The starting design is a 66-residue minibinder that lies against a putative acetyltransferase from Rhodospirillales.

Target: MTETGITIAIEEKIAPEVKALLDASDAFFADLYPPESNHLVDVSALEAADVTFFVARISGRAVGCGGYLNKGQYGEIKRLFVGSEGRGRKVGRLLMQAIIDHAQQAKLPCLKLEMGPSQPEAEALYQSLGFAETGPFGDYREDPYSLFMEKTL

Starting binder: VKEFVRLRNKSKSFAEYIREMLEFLHNVEGFEGEFSFYPDDETGKTEIIISKEAWERILRNLVIIR

The binder's two helices gather around target F28, and the first also reaches target S84 and R87. Its final strand, V63 to I65, pairs with the backbone of target R79, L80 and V82, and ends in R66 beside target E114. Structures and outcomes here are all computed, not measured, so real binding may differ.

Each round changes the reference, the best design so far. Residues belong to the binder unless marked as the target's.

Problem: Is S13→G + V63→Y likely to harm binding?

Solution: No, it is likely neutral, and the reference stays. G13 gives up a faint contact with target A20. The larger Y63 keeps the backbone bond to target V82 but trades target L80 for R87, E121, A122 and L125, without evident benefit.

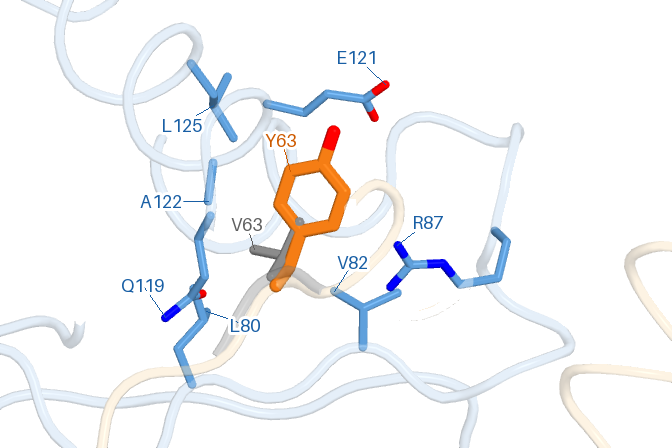
V63→Y near target L80, V82 and L125, with the old side chain gray, the new one orange and target residues blue. Dashes in these pictures mark polar contacts in a single prediction; the text goes by what most predictions agree on, which may be fewer bonds.

Problem: Is the F14→L + I65→M variant predicted to bind more tightly than the reference?

Solution: No, far less tightly, and the model cannot place it reliably. F14 rests on target A27 and F28, while I65 fits among target I77, L80, L113 and Y126. Both replacements are hydrophobic, so shape may matter at either site.

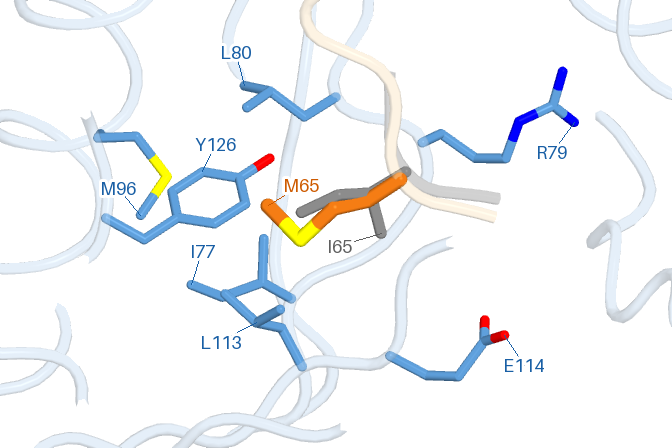
I65→M near target I77, L80, L113 and Y126.

Problem: How does K10→L + F14→L + Y17→L + I18→V look for predicted binding?

Solution: Very poor, with no dependable placement. K10's salt bridge to target D31 becomes impossible, and three side chains around target F28 shrink. Losing the aromatic rings plausibly leaves that residue poorly covered.

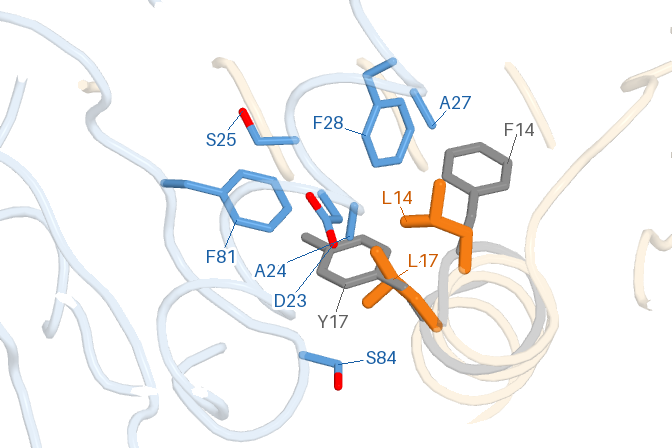
Y17→L + F14→L, overlaid on the earlier pose, near target A27, F28 and F81.

Problem: I'm curious whether N61→S + I64→M + I65→Y + R66→F leaves the target more firmly bound in the model.

Solution: No, far less firmly, and the pose is uncertain. Phenylalanine cannot reproduce R66's salt bridge to target E114, and tyrosine may crowd I65's pocket. N61's bonds to target R87 and I64's fit against target F81 are also at risk.

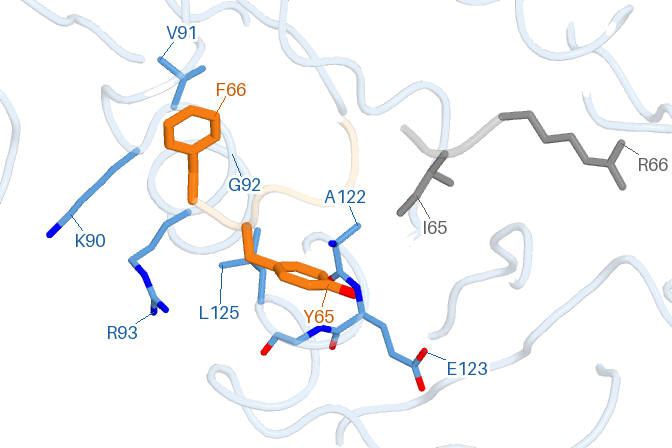
R66→F + I65→Y, overlaid on the earlier pose, near target G92, A122 and L125.

Problem: Tell me what Y17→K + M21→A + L62→I + I65→V does to predicted affinity.

Solution: It lowers it sharply, leaving no trustworthy pose. Y17's ring lies against target F28 and F81, and M21 against target S84 and R87. Stripping this cover while shortening I65 probably removes too much nonpolar surface.

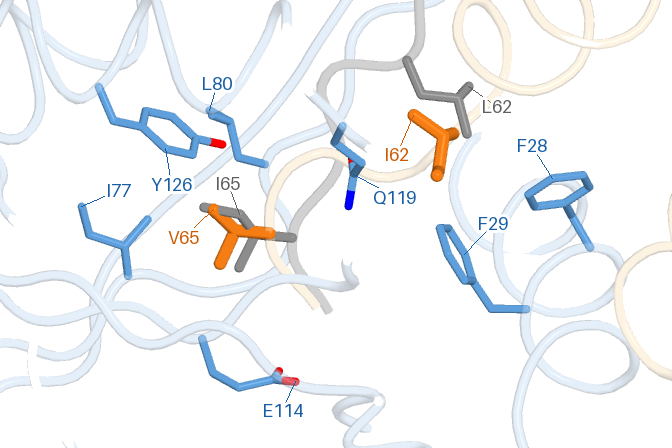
I65→V + L62→I near target F28, I77, L80 and Y126.

Problem: Is this binder improved by Y17→F + I65→K?

Solution: It appears not; predicted binding is far worse and the placement unreliable. F17 lacks the hydroxyl that can bond to target V82's backbone. K65 offers a charge to a hydrophobic pocket, the likelier trouble on chemical grounds.

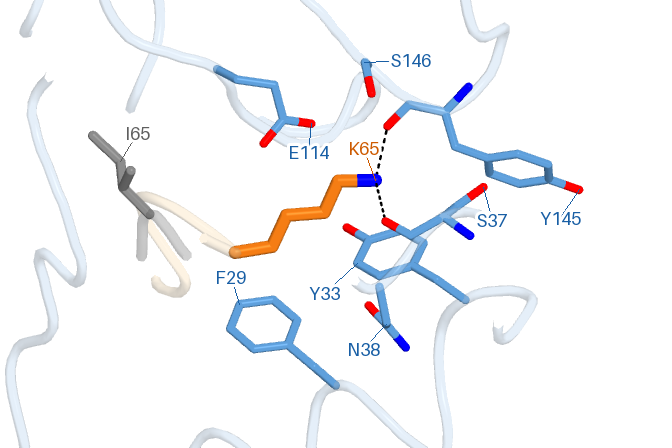
I65→K near target F29, Y33 and E114.

Problem: Is N61→R + V63→I likely to harm binding?

Solution: No, it is likely beneficial, and becomes the reference. R61 trades hydrogen bonds with target R87 for a salt bridge to target E121. I63 keeps valine's strand pairing and packing, and its extra carbon extends the contact to target A122 and L125. Either could explain the gain.

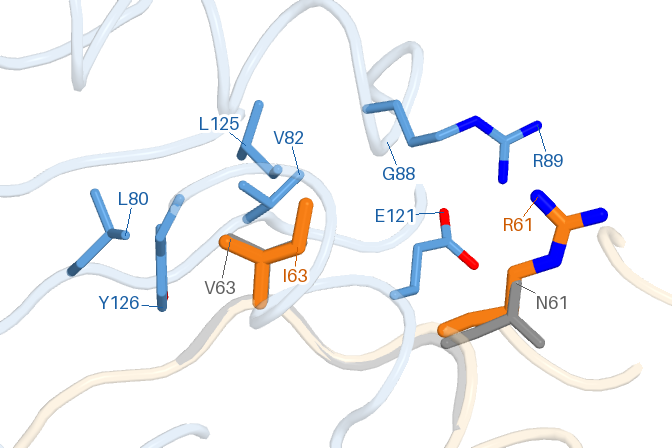
V63→I + N61→R near target L80, V82, E121 and L125.

Problem: Is the S11→P + D40→N variant predicted to bind more tightly than the reference?

Solution: Yes, much more tightly, and it takes over. Where serine made no lasting contact, P11 meets target D23 and A27, and S13 now bonds to target A20's backbone, although Y17 loses its bond to target V82. Proline may stiffen the loop usefully, but N40, away from the target, could contribute indirectly.

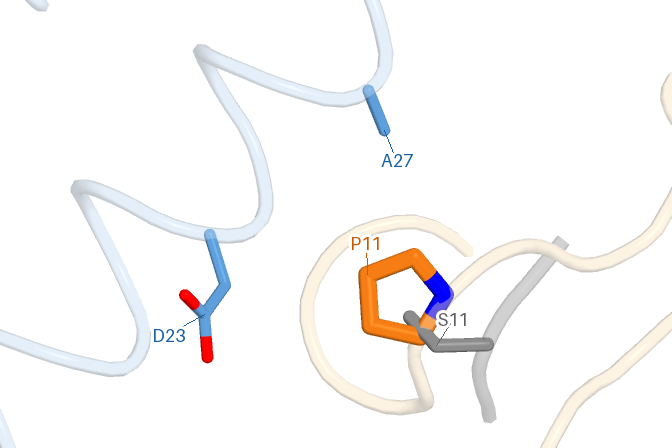
S11→P beside target D23 and A27.

Problem: How does L7→I + K10→Y + R60→N + L62→N look for predicted binding?

Solution: Very poor, without a credible pose. L62 lies on target F28 and R60 on target P120, and small polar asparagines may cover these poorly. K10's charge beside target D31 also goes.

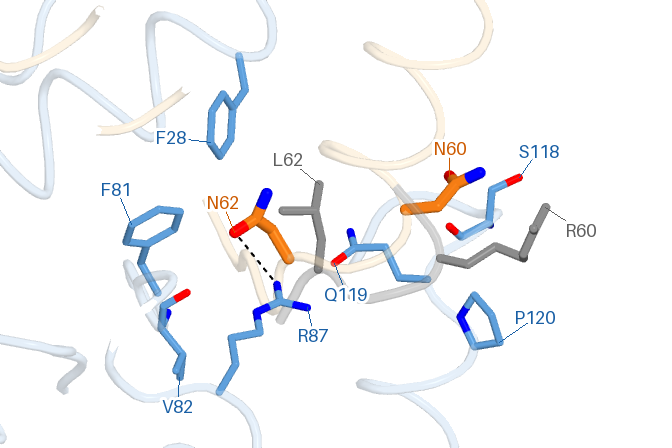
L62→N + R60→N near target F28, Q119 and P120.

Problem: I'd like to know whether I18→V + M21→F + F24→T + R66→W leaves the target more firmly bound in the model.

Solution: No, far less firmly, with the placement in doubt. The three helix residues make little contact in the reference, whereas R66 lies on target F29 and Y33 and pairs with target E114. That makes uncharged, bulky tryptophan the main suspect, though changes within the fold may count.

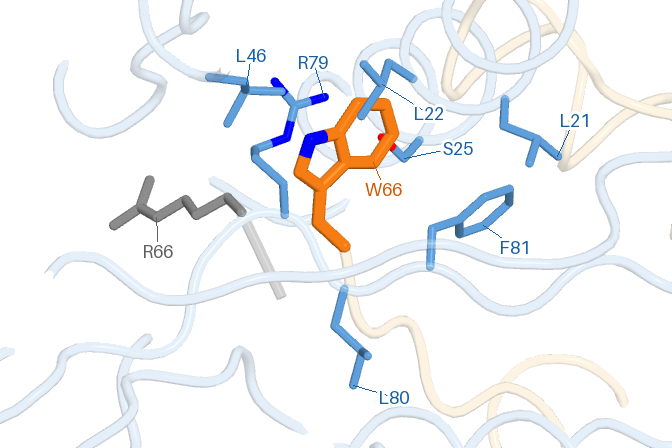
R66→W, overlaid on the earlier pose, near target S25, R79 and F81.

Problem: Tell me what A15→V + R19→K + E20→D + I64→L does to predicted affinity.

Solution: It leaves it about unchanged, so the reference stands. Positions 15 and 19 stay clear of the target, and D20 preserves the hydrogen bond to target S84. L64 loses target F29 but adds a backbone bond to target Q119, perhaps an even exchange.

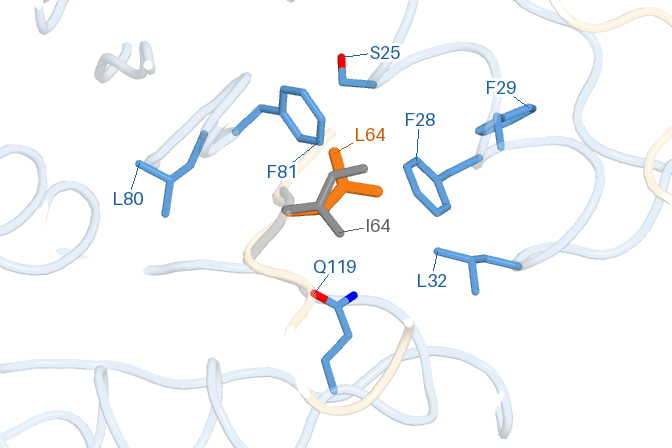
I64→L near target S25, F28, F29, F81 and Q119.

Problem: Is this binder improved by S13→D + F24→V?

Solution: It appears not; predicted binding worsens. D13 loses serine's bond to target A20's backbone, and V24 only grazes target S84. P11's contact with target D23 and R61's salt bridge also disappear. Aspartate cannot donate a hydrogen bond as serine does, which may be the cost.

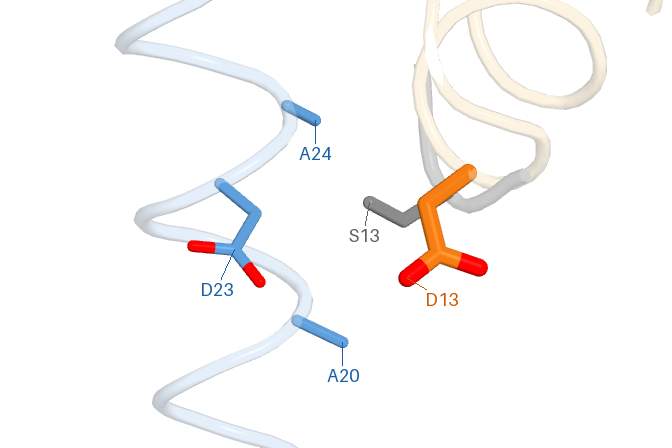
S13→D near target A20, D23 and A24.

Problem: Is Y17→V + R60→L + I63→L + I64→Y likely to harm binding?

Solution: Yes, likely severely, and no convincing pose emerges. Valine cannot span Y17's patch from target F28 to S84. Both strand isoleucines also lose their beta branching, which generally favors an extended backbone, so several causes are plausible.

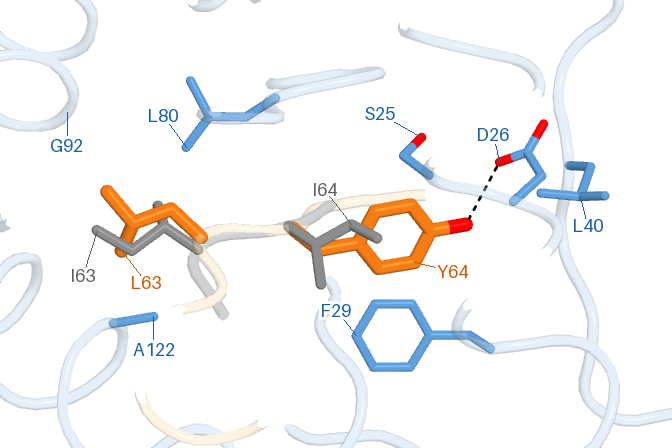
I63→L + I64→Y near target S25, F29, L80 and A122.

Problem: Is the E20→D + F24→I + W55→F + L59→K variant predicted to bind more tightly than the reference?

Solution: Yes, more tightly, making it the new reference. D20 still bonds to target S84, and the smaller F55 still covers target F28 and D31. I24 gains contact with target R87, while position 59 shifts from target F28 to L32. No single change can claim the credit.

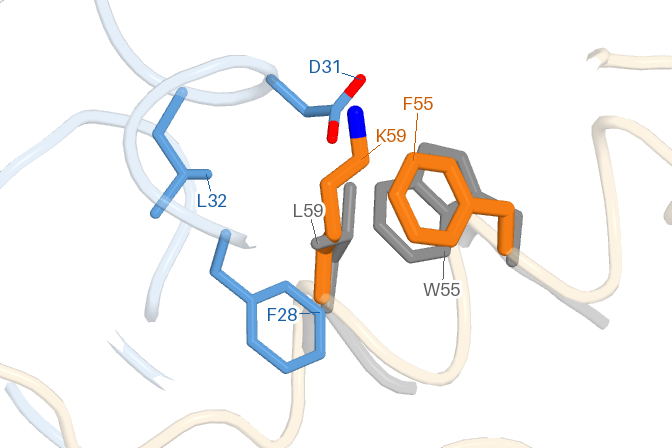
L59→K + W55→F near target F28, D31 and L32.

Problem: How does K10→Q + L22→V + I48→V + R61→E look for predicted binding?

Solution: Promising: it improves, and the variant is carried forward. Q10 surrenders the salt bridge to target D31, but K59 forms one instead. E61 pairs with target R87, despite sitting near the like charge of target E121. Position 61 thus has a partner for either charge. Neither new valine contacts the target.

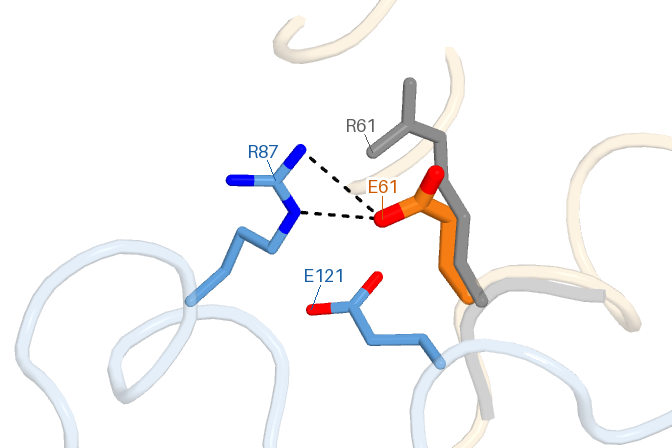
R61→E near target R87 and E121.

Problem: I'm curious whether Q10→M + I63→L leaves the target more firmly bound in the model.

Solution: No, far less firmly. M10 reaches target F28, but L63 loses the backbone bond to target V82 and the contact with target L125. Leucine matches isoleucine in size, so its different branching may unsettle the strand pairing, though M10 could share the blame.

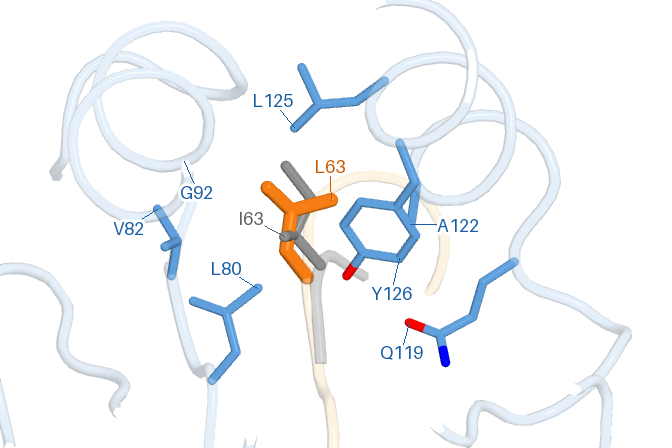
I63→L near target L80, V82, G92 and L125.

Problem: Tell me what Q10→R + R60→V does to predicted affinity.

Solution: It lowers it greatly. Both positions go from glancing contacts to nothing steady. The binder shifts, parting F55 from target D31, and I58 and K59 from target F28. The faint original contacts do not explain so large an effect.

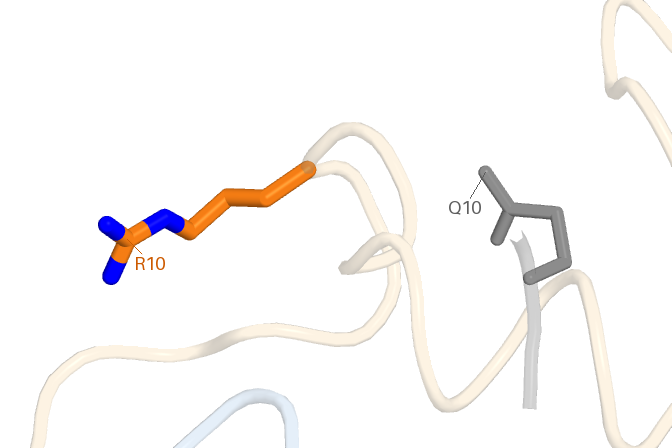
Q10→R, with the old binder overlaid on the new pose and no target residue near enough to draw.

Problem: Is this binder improved by S13→L + Y17→E + L62→N + R66→L?

Solution: It appears not; predicted binding falls steeply and the pose is unresolved. Polar residues replace Y17 and L62 against target F28, while leucines replace the side chains bonding to target A20 and E114. Each seems mismatched to its surroundings.

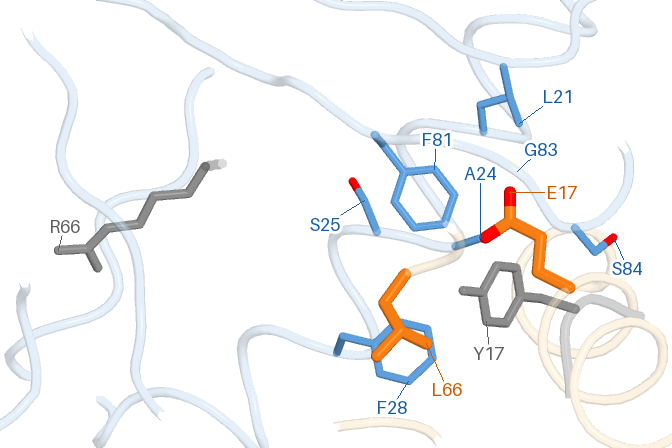
R66→L + Y17→E, overlaid on the earlier pose, near target F28, F81 and S84.

Problem: Is S13→L + F55→Y + E61→Q + I64→L likely to harm binding?

Solution: Yes, likely by a wide margin, even though Y55 and L64 add hydrogen bonds to target D31 and Q119. L13 loses the bond to target A20, Q61 keeps only hydrogen bonds to target R87, and K59's salt bridge breaks. Since I64→L was tolerated in an earlier combination, these polar losses seem the likelier cause.

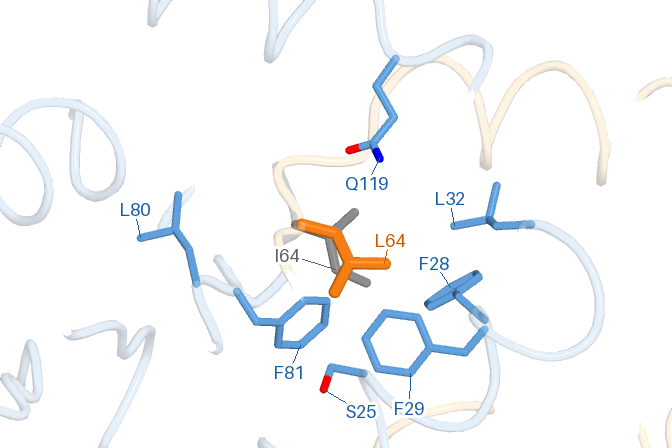
I64→L near target S25, F29, F81 and Q119.

The best design comes from round 15 and retains the gains of rounds 7, 8 and 14. It is predicted to bind far better than the start, with a confidently modelled interface.

Final binder: VKEFVRLRNQPKSFAEYIRDMVEILHNVEGFEGEFSFYPNDETGKTEVIISKEAFERIKRELIIIR

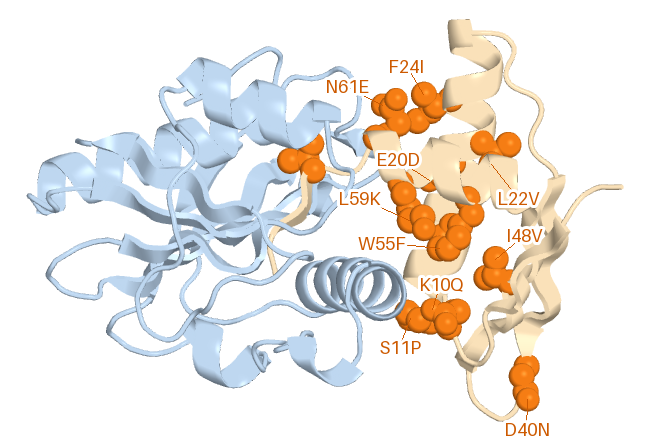
The final complex, with the target pale blue, the binder pale orange and side chains that differ from the start as orange spheres.

The predictions favor a strand paired with the backbone of target R79 to V82. It carries isoleucine at 63 toward target L125, isoleucine or perhaps leucine at 64 against target F81, and I65 in the pocket of target I77, L80, L113 and Y126, followed by R66 to meet target E114. Around target F28 they favor aromatic rings at 14, 17 and 55, supported by hydrophobic I58 and L62.

At the edges, the preferred designs have P11 in the loop, S13 bonding to target A20, an acid at 20 for target S84, K59 near target D31, and a charge at 61 for target R87 or E121. The predictions discourage removing the rings at 14 and 17, putting leucine at 63, making 62 polar, or replacing S13, I65 or R66 in the final design. Because changes always came in groups, each of these preferences remains an inference.